Side-chain swaps in a minibinder against NrdR

The target is the transcriptional repressor NrdR from Bacillota.

Target sequence: MRCPSCQHHGTRVLDSRPVDEGRSIRRRRECEQCHYRFTTFEKVEEMPLIVVKKQGMREEFSRDKILRGLIKACEKRPVALEELEKITQDIERELRNQGVAEVKSETIGEMVMERLSKVDEVAYVRFASVYRQFKDLNVFIEELKELIKKEQR

Starting binder sequence: GIIMELYIRTLELMEQIAKFIPKKREVLEAYVAAMLGSVLNNPEYDDEEIEKNLEKIVKALEEMLEELKANQ

Co-folded model of the target and the binder:
Amino acid sequence: MRCPSCQHHGTRVLDSRPVDEGRSIRRRRECEQCHYRFTTFEKVEEMPLIVVKKQGMREEFSRDKILRGLIKACEKRPVALEELEKITQDIERELRNQGVAEVKSETIGEMVMERLSKVDEVAYVRFASVYRQFKDLNVFIEELKELIKKEQR
Amino acid sequence: GIIMELYIRTLELMEQIAKFIPKKREVLEAYVAAMLGSVLNNPEYDDEEIEKNLEKIVKALEEMLEELKANQ
Repeated sequence: MRCPSCQHHGTRVLDSRPVDEGRSIRRRRECEQCHYRFTTFEKVEEMPLIVVKKQGMREEFSRDKILRGLIKACEKRPVALEELEKITQDIERELRNQGVAEVKSETIGEMVMERLSKVDEVAYVRFASVYRQFKDLNVFIEELKELIKKEQR
Repeated sequence: GIIMELYIRTLELMEQIAKFIPKKREVLEAYVAAMLGSVLNNPEYDDEEIEKNLEKIVKALEEMLEELKANQ
């Protein structure tokens, strides 16, 4: 391992710990030449999954980005963080199982909304309003009409 | 103005509807907020389009309230 401070190719491992449910190994290292200490992270390499935005921009799929959106939608809602983490993991697994290298951001948004609707209706509406803000008035009207019909005794 | 009047009317209708579906009050509030946000925060809407779409929200809520009252 090359030292990030002095570029020497020689470090020793001071400590190793499994993290992320054993999927990664966090190691504390010290350079054999300059004694600089740093941390490295080892994990199984997977093919990048690319998200294509509406304007053609491409970025790598990120669980953290999806999770932050879910946390915001569930603000002040009785939804456990673990449940939101499970949603993000399930979406990534489903996308990777399709065997595609690229996915539209719209597809991910729909996958999030489908799962969130089964978890918390308020969070679903909050997420959908951000995702579809400029196109969805009639959709929200129709969804509310259906809610009201179901609640009539 | 007219936009403020329609906004206030929307909130009044929401409150009346909430009395018929008390267990779903929070969900109703989320939908009304989403509908208002879809109109008020649309950068492509000028004031006339905002007014027209707020009127659509009010009409939809009035119809829903009318149906709820008829089924009492």

All structures and binding outcomes here are computed predictions, not measurements.

1. The first design pairs Asn41Gly with Leu68Ala in the binder and is predicted to enhance affinity. In helix 3, Leu68 lies against target Ile148 and Gln152, whereas alanine makes a backbone hydrogen bond to Gln152. Position 41, in helix 2, only grazes target Phe134 before and after. Binder Ile17 and Ile21 now reach target Ile148, and binder Tyr31 reaches target Leu147, while binder Val39 leaves target Leu137 and binder Asn71 loses its hydrogen bond to Gln152. The interface seems to resettle, though neither swap can be credited alone. This design becomes the parent sequence.

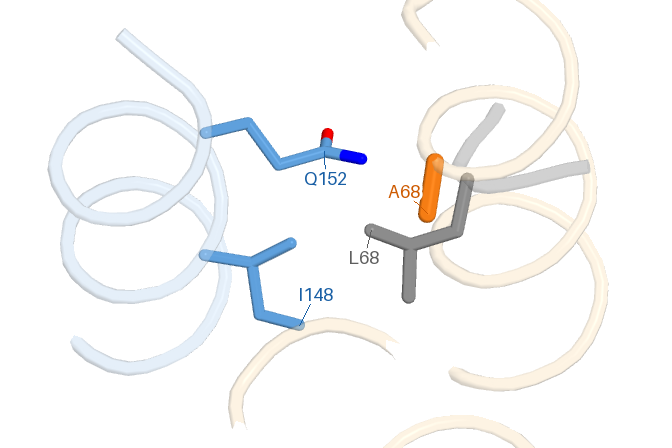
Leu68Ala beside target Ile148 and Gln152, with the old side chain gray, the new one orange and target residues blue. Throughout, dashed lines are the polar contacts of just the one model drawn; only those that persist from model to model count as bonds in the text.

2. For Glu51Ile, the computed result is weaker binding. Neither side chain at this helix 3 position holds a contact with the target, but binder Lys56 comes off target Ile141. Replacing a charge with a hydrophobic group may disturb the helix indirectly. The parent sequence stays.

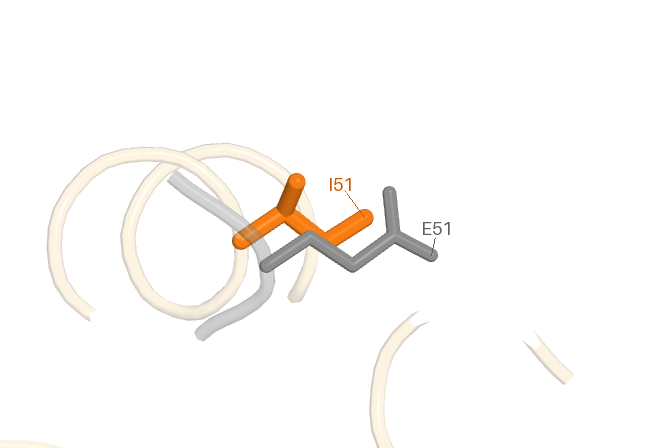
Glu51Ile, with no target residue near enough to draw.

3. Swapping in Tyr31Val and Gly41Trp is expected to leave a far weaker binder. In the parent sequence, Tyr31 of helix 2 nestles among target Val125, Phe140, Glu143, Leu144 and Leu147 and hydrogen-bonds to Glu143. The variant cannot be placed reliably on the target. Valine lacks both ring and hydroxyl, and tryptophan adds bulk near target Phe134, so either could be responsible. Both are dropped.

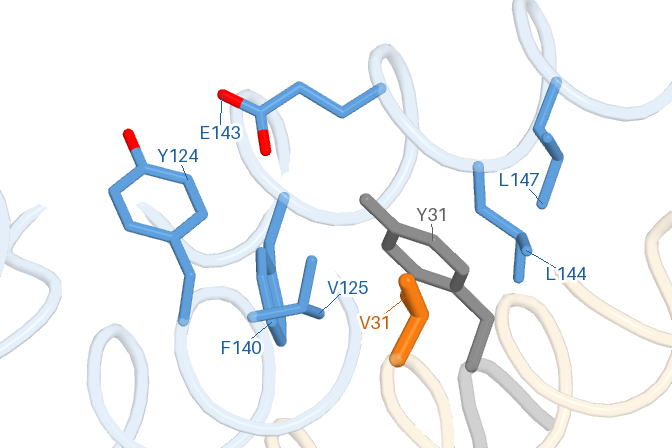
Tyr31Val among target Tyr124, Val125, Phe140, Glu143, Leu144 and Leu147.

4. The Met64Trp design loses a great deal of predicted affinity. From helix 3, Met64 fits against target Ile141, Leu144, Lys145 and Ile148. With tryptophan no dependable complex emerges, so we can only infer that a rigid double ring suits this surface less than a flexible chain. Methionine stays.

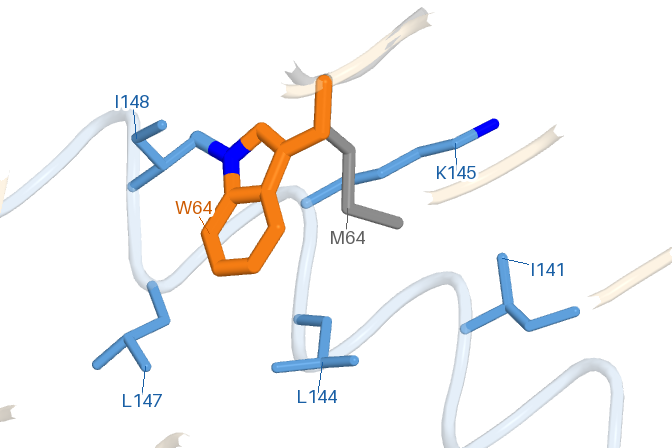
Met64Trp with target Ile141, Leu144, Lys145, Leu147 and Ile148.

5. In the modelled complex, Ala34Ile is an affinity-reducing swap. Alanine in helix 2 touches target Phe140, and isoleucine also reaches target Ser129. Binder Lys24 adds packing against target Glu121, and binder Glu63 forms a salt bridge with target Lys145, but the binder's loop residues Asn42 and Pro43 release target Phe134. Isoleucine may be large enough to displace that loop. The swap is not kept.

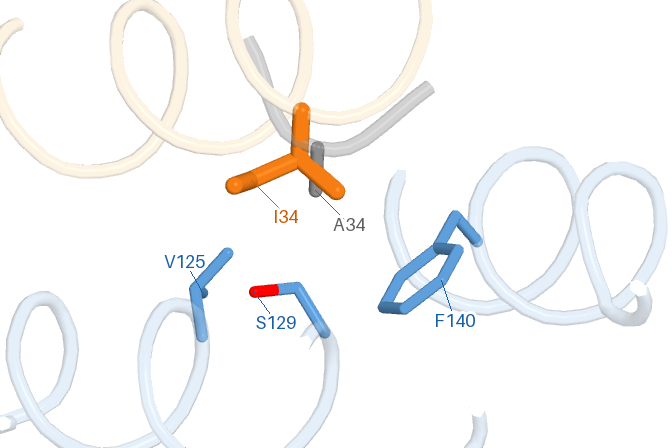
Ala34Ile near target Val125, Ser129 and Phe140.

6. Computed binding for Ile50Lys is much tighter. Neither residue at this helix 3 position engages the target steadily, so contacts do not explain the gain. Lysine may simply suit a solvent-facing site better. This design is the new parent sequence.

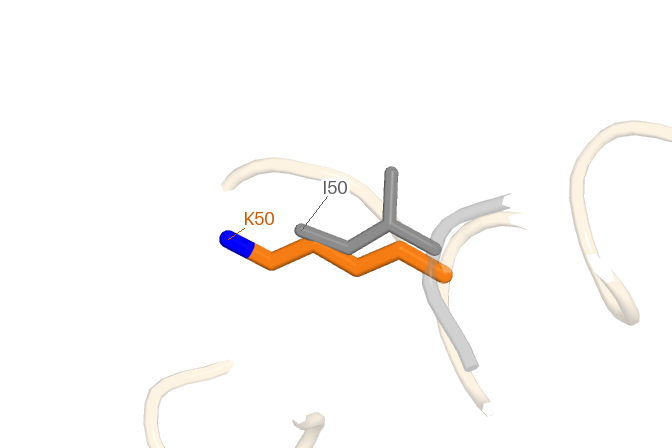
Ile50Lys, with no target residue in drawing range.

7. Gln16Glu is predicted to leave an about equally good binder. Position 16, in helix 1, has no lasting target contact as either amide or acid, which probably makes the added charge easy to tolerate. The parent sequence keeps glutamine.

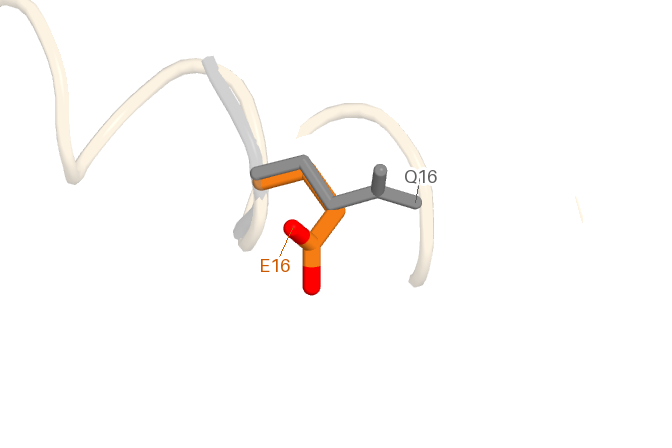
Gln16Glu, too far from the target for its residues to appear.

8. The Met35Phe design roughly keeps its predicted affinity. Met35 in helix 2 rests on target Leu137, Phe140 and Ile141, and phenylalanine covers these plus target Leu144. However, binder Tyr31 loses target Leu147, and binder Lys56 loses target Ile141. This hydrophobic patch seems to accept a ring, with gains and losses offsetting each other. Methionine is retained.

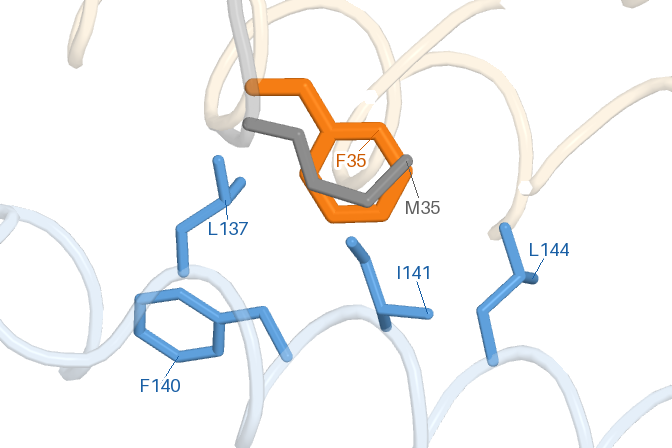
Met35Phe against target Leu137, Phe140, Ile141 and Leu144.

9. Together, Met35Ile and Met64Leu reduce modelled affinity. Each new side chain keeps its methionine's other partners but loses target Ile141, as does binder Lys56. Branched side chains may lack the reach of methionine, though the cost cannot be assigned to either swap. Neither is carried forward.

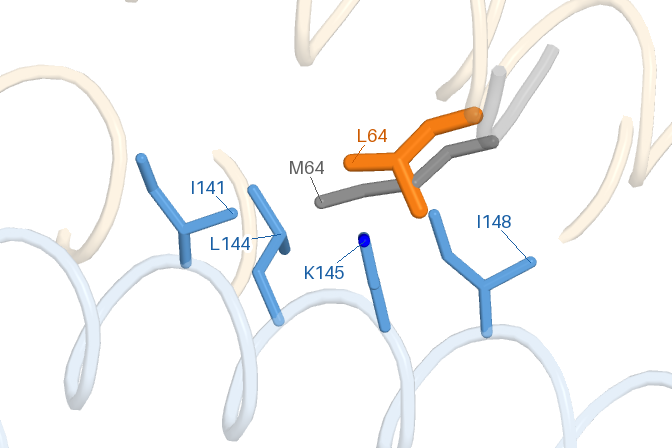
Met64Leu beside target Ile141, Leu144, Lys145 and Ile148.

10. For Leu11Glu, the prediction is tighter binding. This helix 1 position makes no persistent target contact before or after, so the interface offers no explanation. As at position 50, a charge replaces a hydrophobic group, perhaps benefiting the binder's own surface. The swap joins the parent sequence.

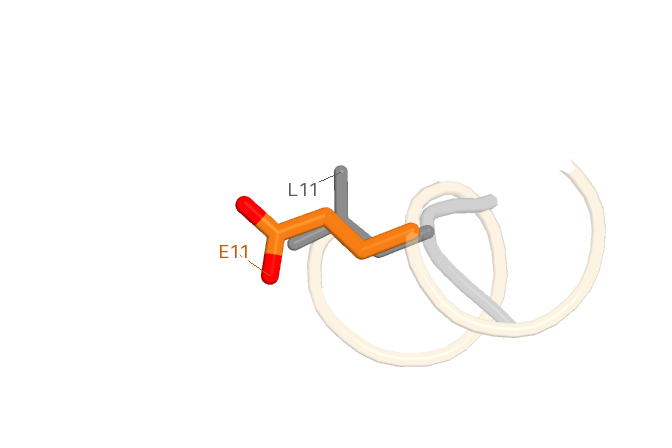
Leu11Glu, with no target residue close enough to show.

11. Swapping in Gly37Ile and Ala68Gln is expected to weaken binding. Position 37 in helix 2 merely brushes target Phe134 either way. Gln68 trades alanine's backbone hydrogen bond for packing against target Ile148 and Gln152, and binder Asn71 regains its hydrogen bond to Gln152. Meanwhile binder Ile21 loses target Ile148, and binder Met64 loses target Ile141. This partly reverses the first design's rearrangement, which may explain the loss, but neither swap is isolated. The parent sequence stands.

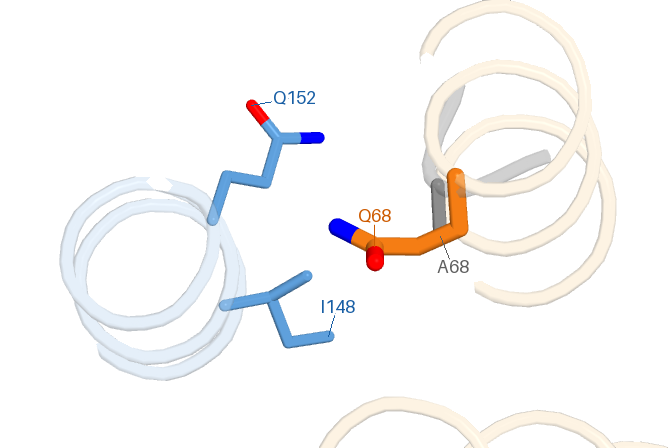
Ala68Gln next to target Ile148 and Gln152.

12. The Ala60Leu design loses much of its computed affinity. Both side chains touch target Ile141 from helix 3, but with leucine, binder Met64 loses that residue and binder Tyr31 loses target Leu147. The larger group probably acts as a wedge where the helices approach closely. Alanine stays.

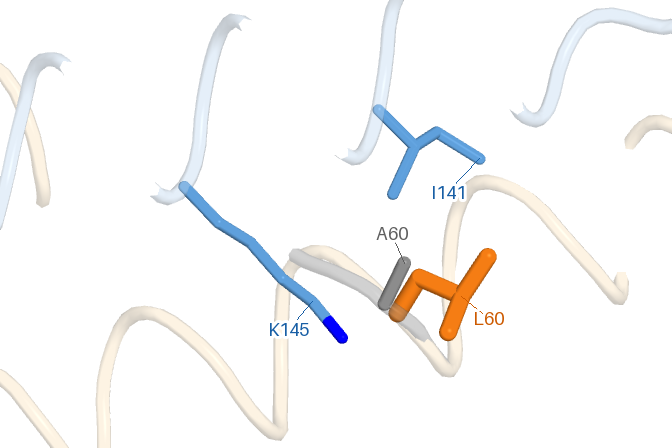
Ala60Leu facing target Ile141 and Lys145.

13. Met64Trp, now made on the parent sequence carrying Lys50 and Glu11, is again strongly affinity-reducing in the prediction. This time tryptophan is seen touching the same target residues as methionine: Ile141, Leu144, Lys145 and Ile148. Binder Val39 gains target Leu137, but binder Ala60 loses Ile141 and binder Ile21 loses Ile148. The ring appears to keep its own contacts at its neighbors' expense, and it is not adopted.

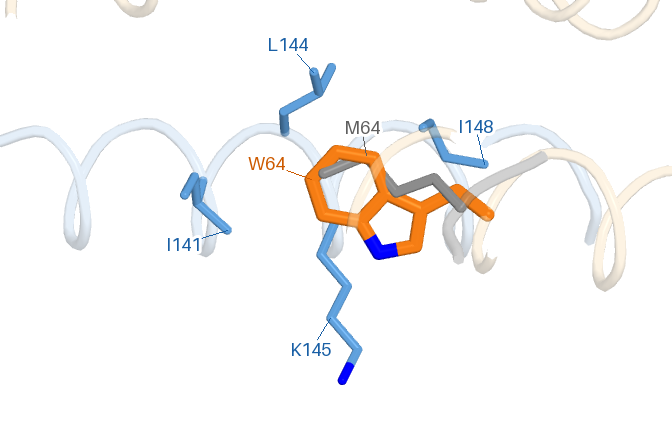
Met64Trp against target Ile141, Leu144, Lys145 and Ile148.

14. Computed binding for Tyr31Leu is far weaker. Leucine still meets target Val125, Glu143 and Leu144, but gives up target Phe140, Leu147 and the hydrogen bond to Glu143. Binder Ile17 and Ile21 also leave target Ile148, and binder Lys24 leaves target Glu151. New contacts from binder Ile21, Val39 and Leu61 do not compensate. Hydrophobicity alone seems insufficient here, though the roles of ring and hydroxyl are not separated. Tyrosine remains.

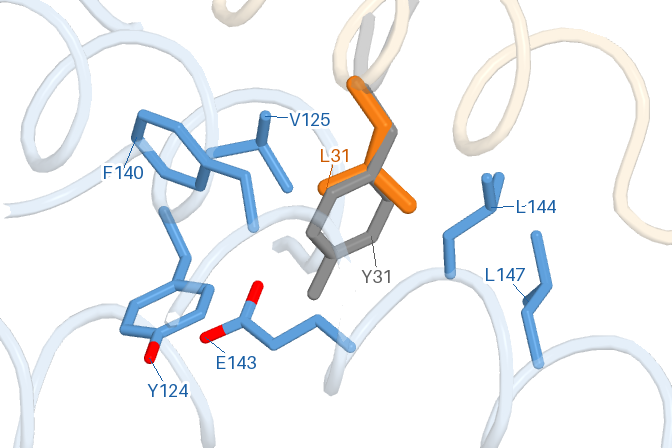
Tyr31Leu among target Tyr124, Val125, Phe140, Glu143, Leu144 and Leu147.

15. Swapping in Lys24Leu is predicted to leave a much weaker binder. This loop lysine forms a salt bridge with target Glu121 and lies along target Leu147 and Glu151. Leucine keeps the packing and adds target Ile148, but cannot pair with a charge. Binder Lys23 gains a salt bridge to Glu151 and binder Tyr31 a hydrogen bond to Glu121, yet binder Ile17, Tyr31 and Met64 all lose some hydrophobic packing. The original salt bridge probably helps align the interface. Lysine is kept.

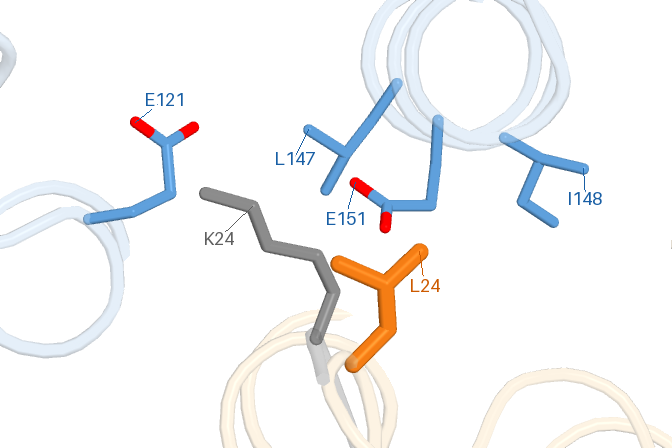
Lys24Leu with target Glu121, Leu147, Ile148 and Glu151.

16. The design with Ser38Thr and Ala68Met keeps about the same modelled affinity. In helix 2, threonine settles onto target Phe134 and Leu137, which serine only skims, and binder Val39 also reaches Leu137. Met68 lies against target Ile148 and Gln152 without alanine's backbone hydrogen bond, while binder Ile17 and Ile21 lose Ile148 and binder Met64 loses target Ile141. The effects may cancel. The parent sequence is unchanged.

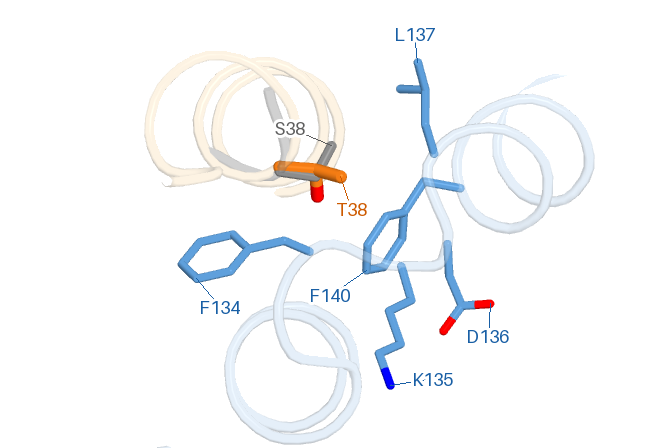
Ser38Thr near target Phe134, Lys135, Asp136, Leu137 and Phe140.

17. In the predicted complex, Pro43Leu is an affinity-reducing swap. Proline, in the loop between helices 2 and 3, sits against target Phe134, whereas leucine finds no steady partner. Proline's ring likely both shapes the loop and complements the aromatic side chain. The swap is discarded.

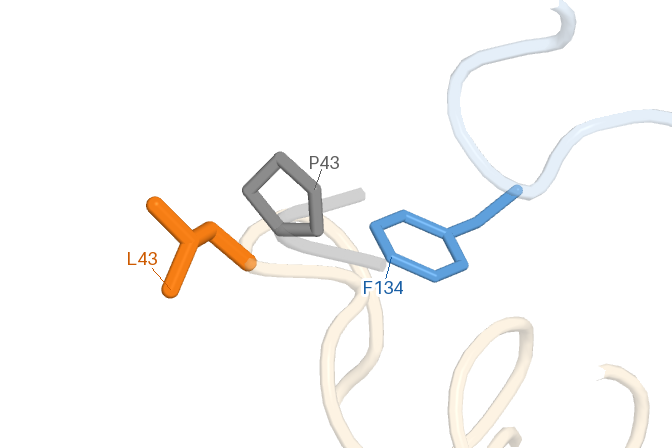
Pro43Leu beside target Phe134.

18. The Ala34Val design essentially keeps its predicted affinity. Valine retains alanine's contact with target Phe140 and adds target Val125 and Ser129. Unlike isoleucine, it leaves the binder's loop on target Phe134, suggesting room for a little extra bulk but no reward for it. Alanine stays.

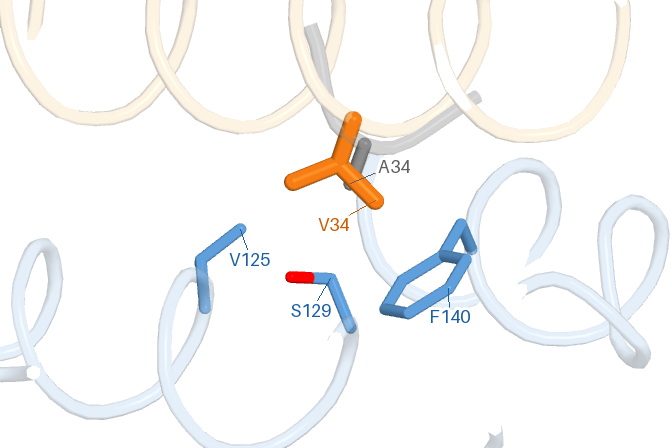
Ala34Val near target Val125, Ser129 and Phe140.

The best design overall is design 10, carrying Leu11Glu, Asn41Gly, Ile50Lys and Leu68Ala. Its interface is modelled with confidence, and it is predicted to bind far better than the start.

Final sequence: GIIMELYIRTEELMEQIAKFIPKKREVLEAYVAAMLGSVLGNPEYDDEEKEKNLEKIVKALEEMLEEAKANQ

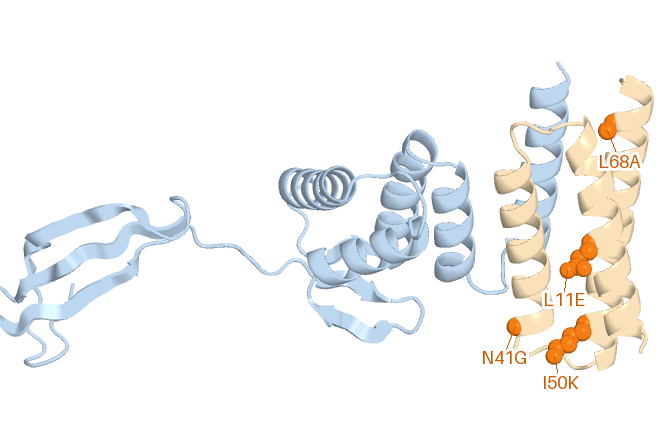
The final complex, with the target pale blue, the binder pale orange and side chains that differ from the start as orange spheres.

Against NrdR, the predictions favor a binder that covers the hydrophobic strip of target Leu137, Phe140, Ile141, Leu144, Leu147 and Ile148 without crowding it. On the binder, that means tyrosine at 31, hydrogen-bonded to target Glu143, flexible methionine at 64, and methionine or phenylalanine at 35. Close approaches suit small residues: alanine at 60, and alanine or valine at 34. Around this core, the predictions favor binder Lys24 paired with target Glu121 and binder Pro43 against target Phe134. Binder Glu26 also pairs with target Arg77, though no swap tests it.

Away from the interface, charged residues are favored over hydrophobic ones at binder positions 11, 50 and 51. Binder Gly41 and Ala68 are supported only as a pair. The swaps to avoid are those that add bulk at 60 or 64, put isoleucine at 34, or replace Tyr31, Lys24 or Pro43 with a plain aliphatic side chain, even when new contacts appear.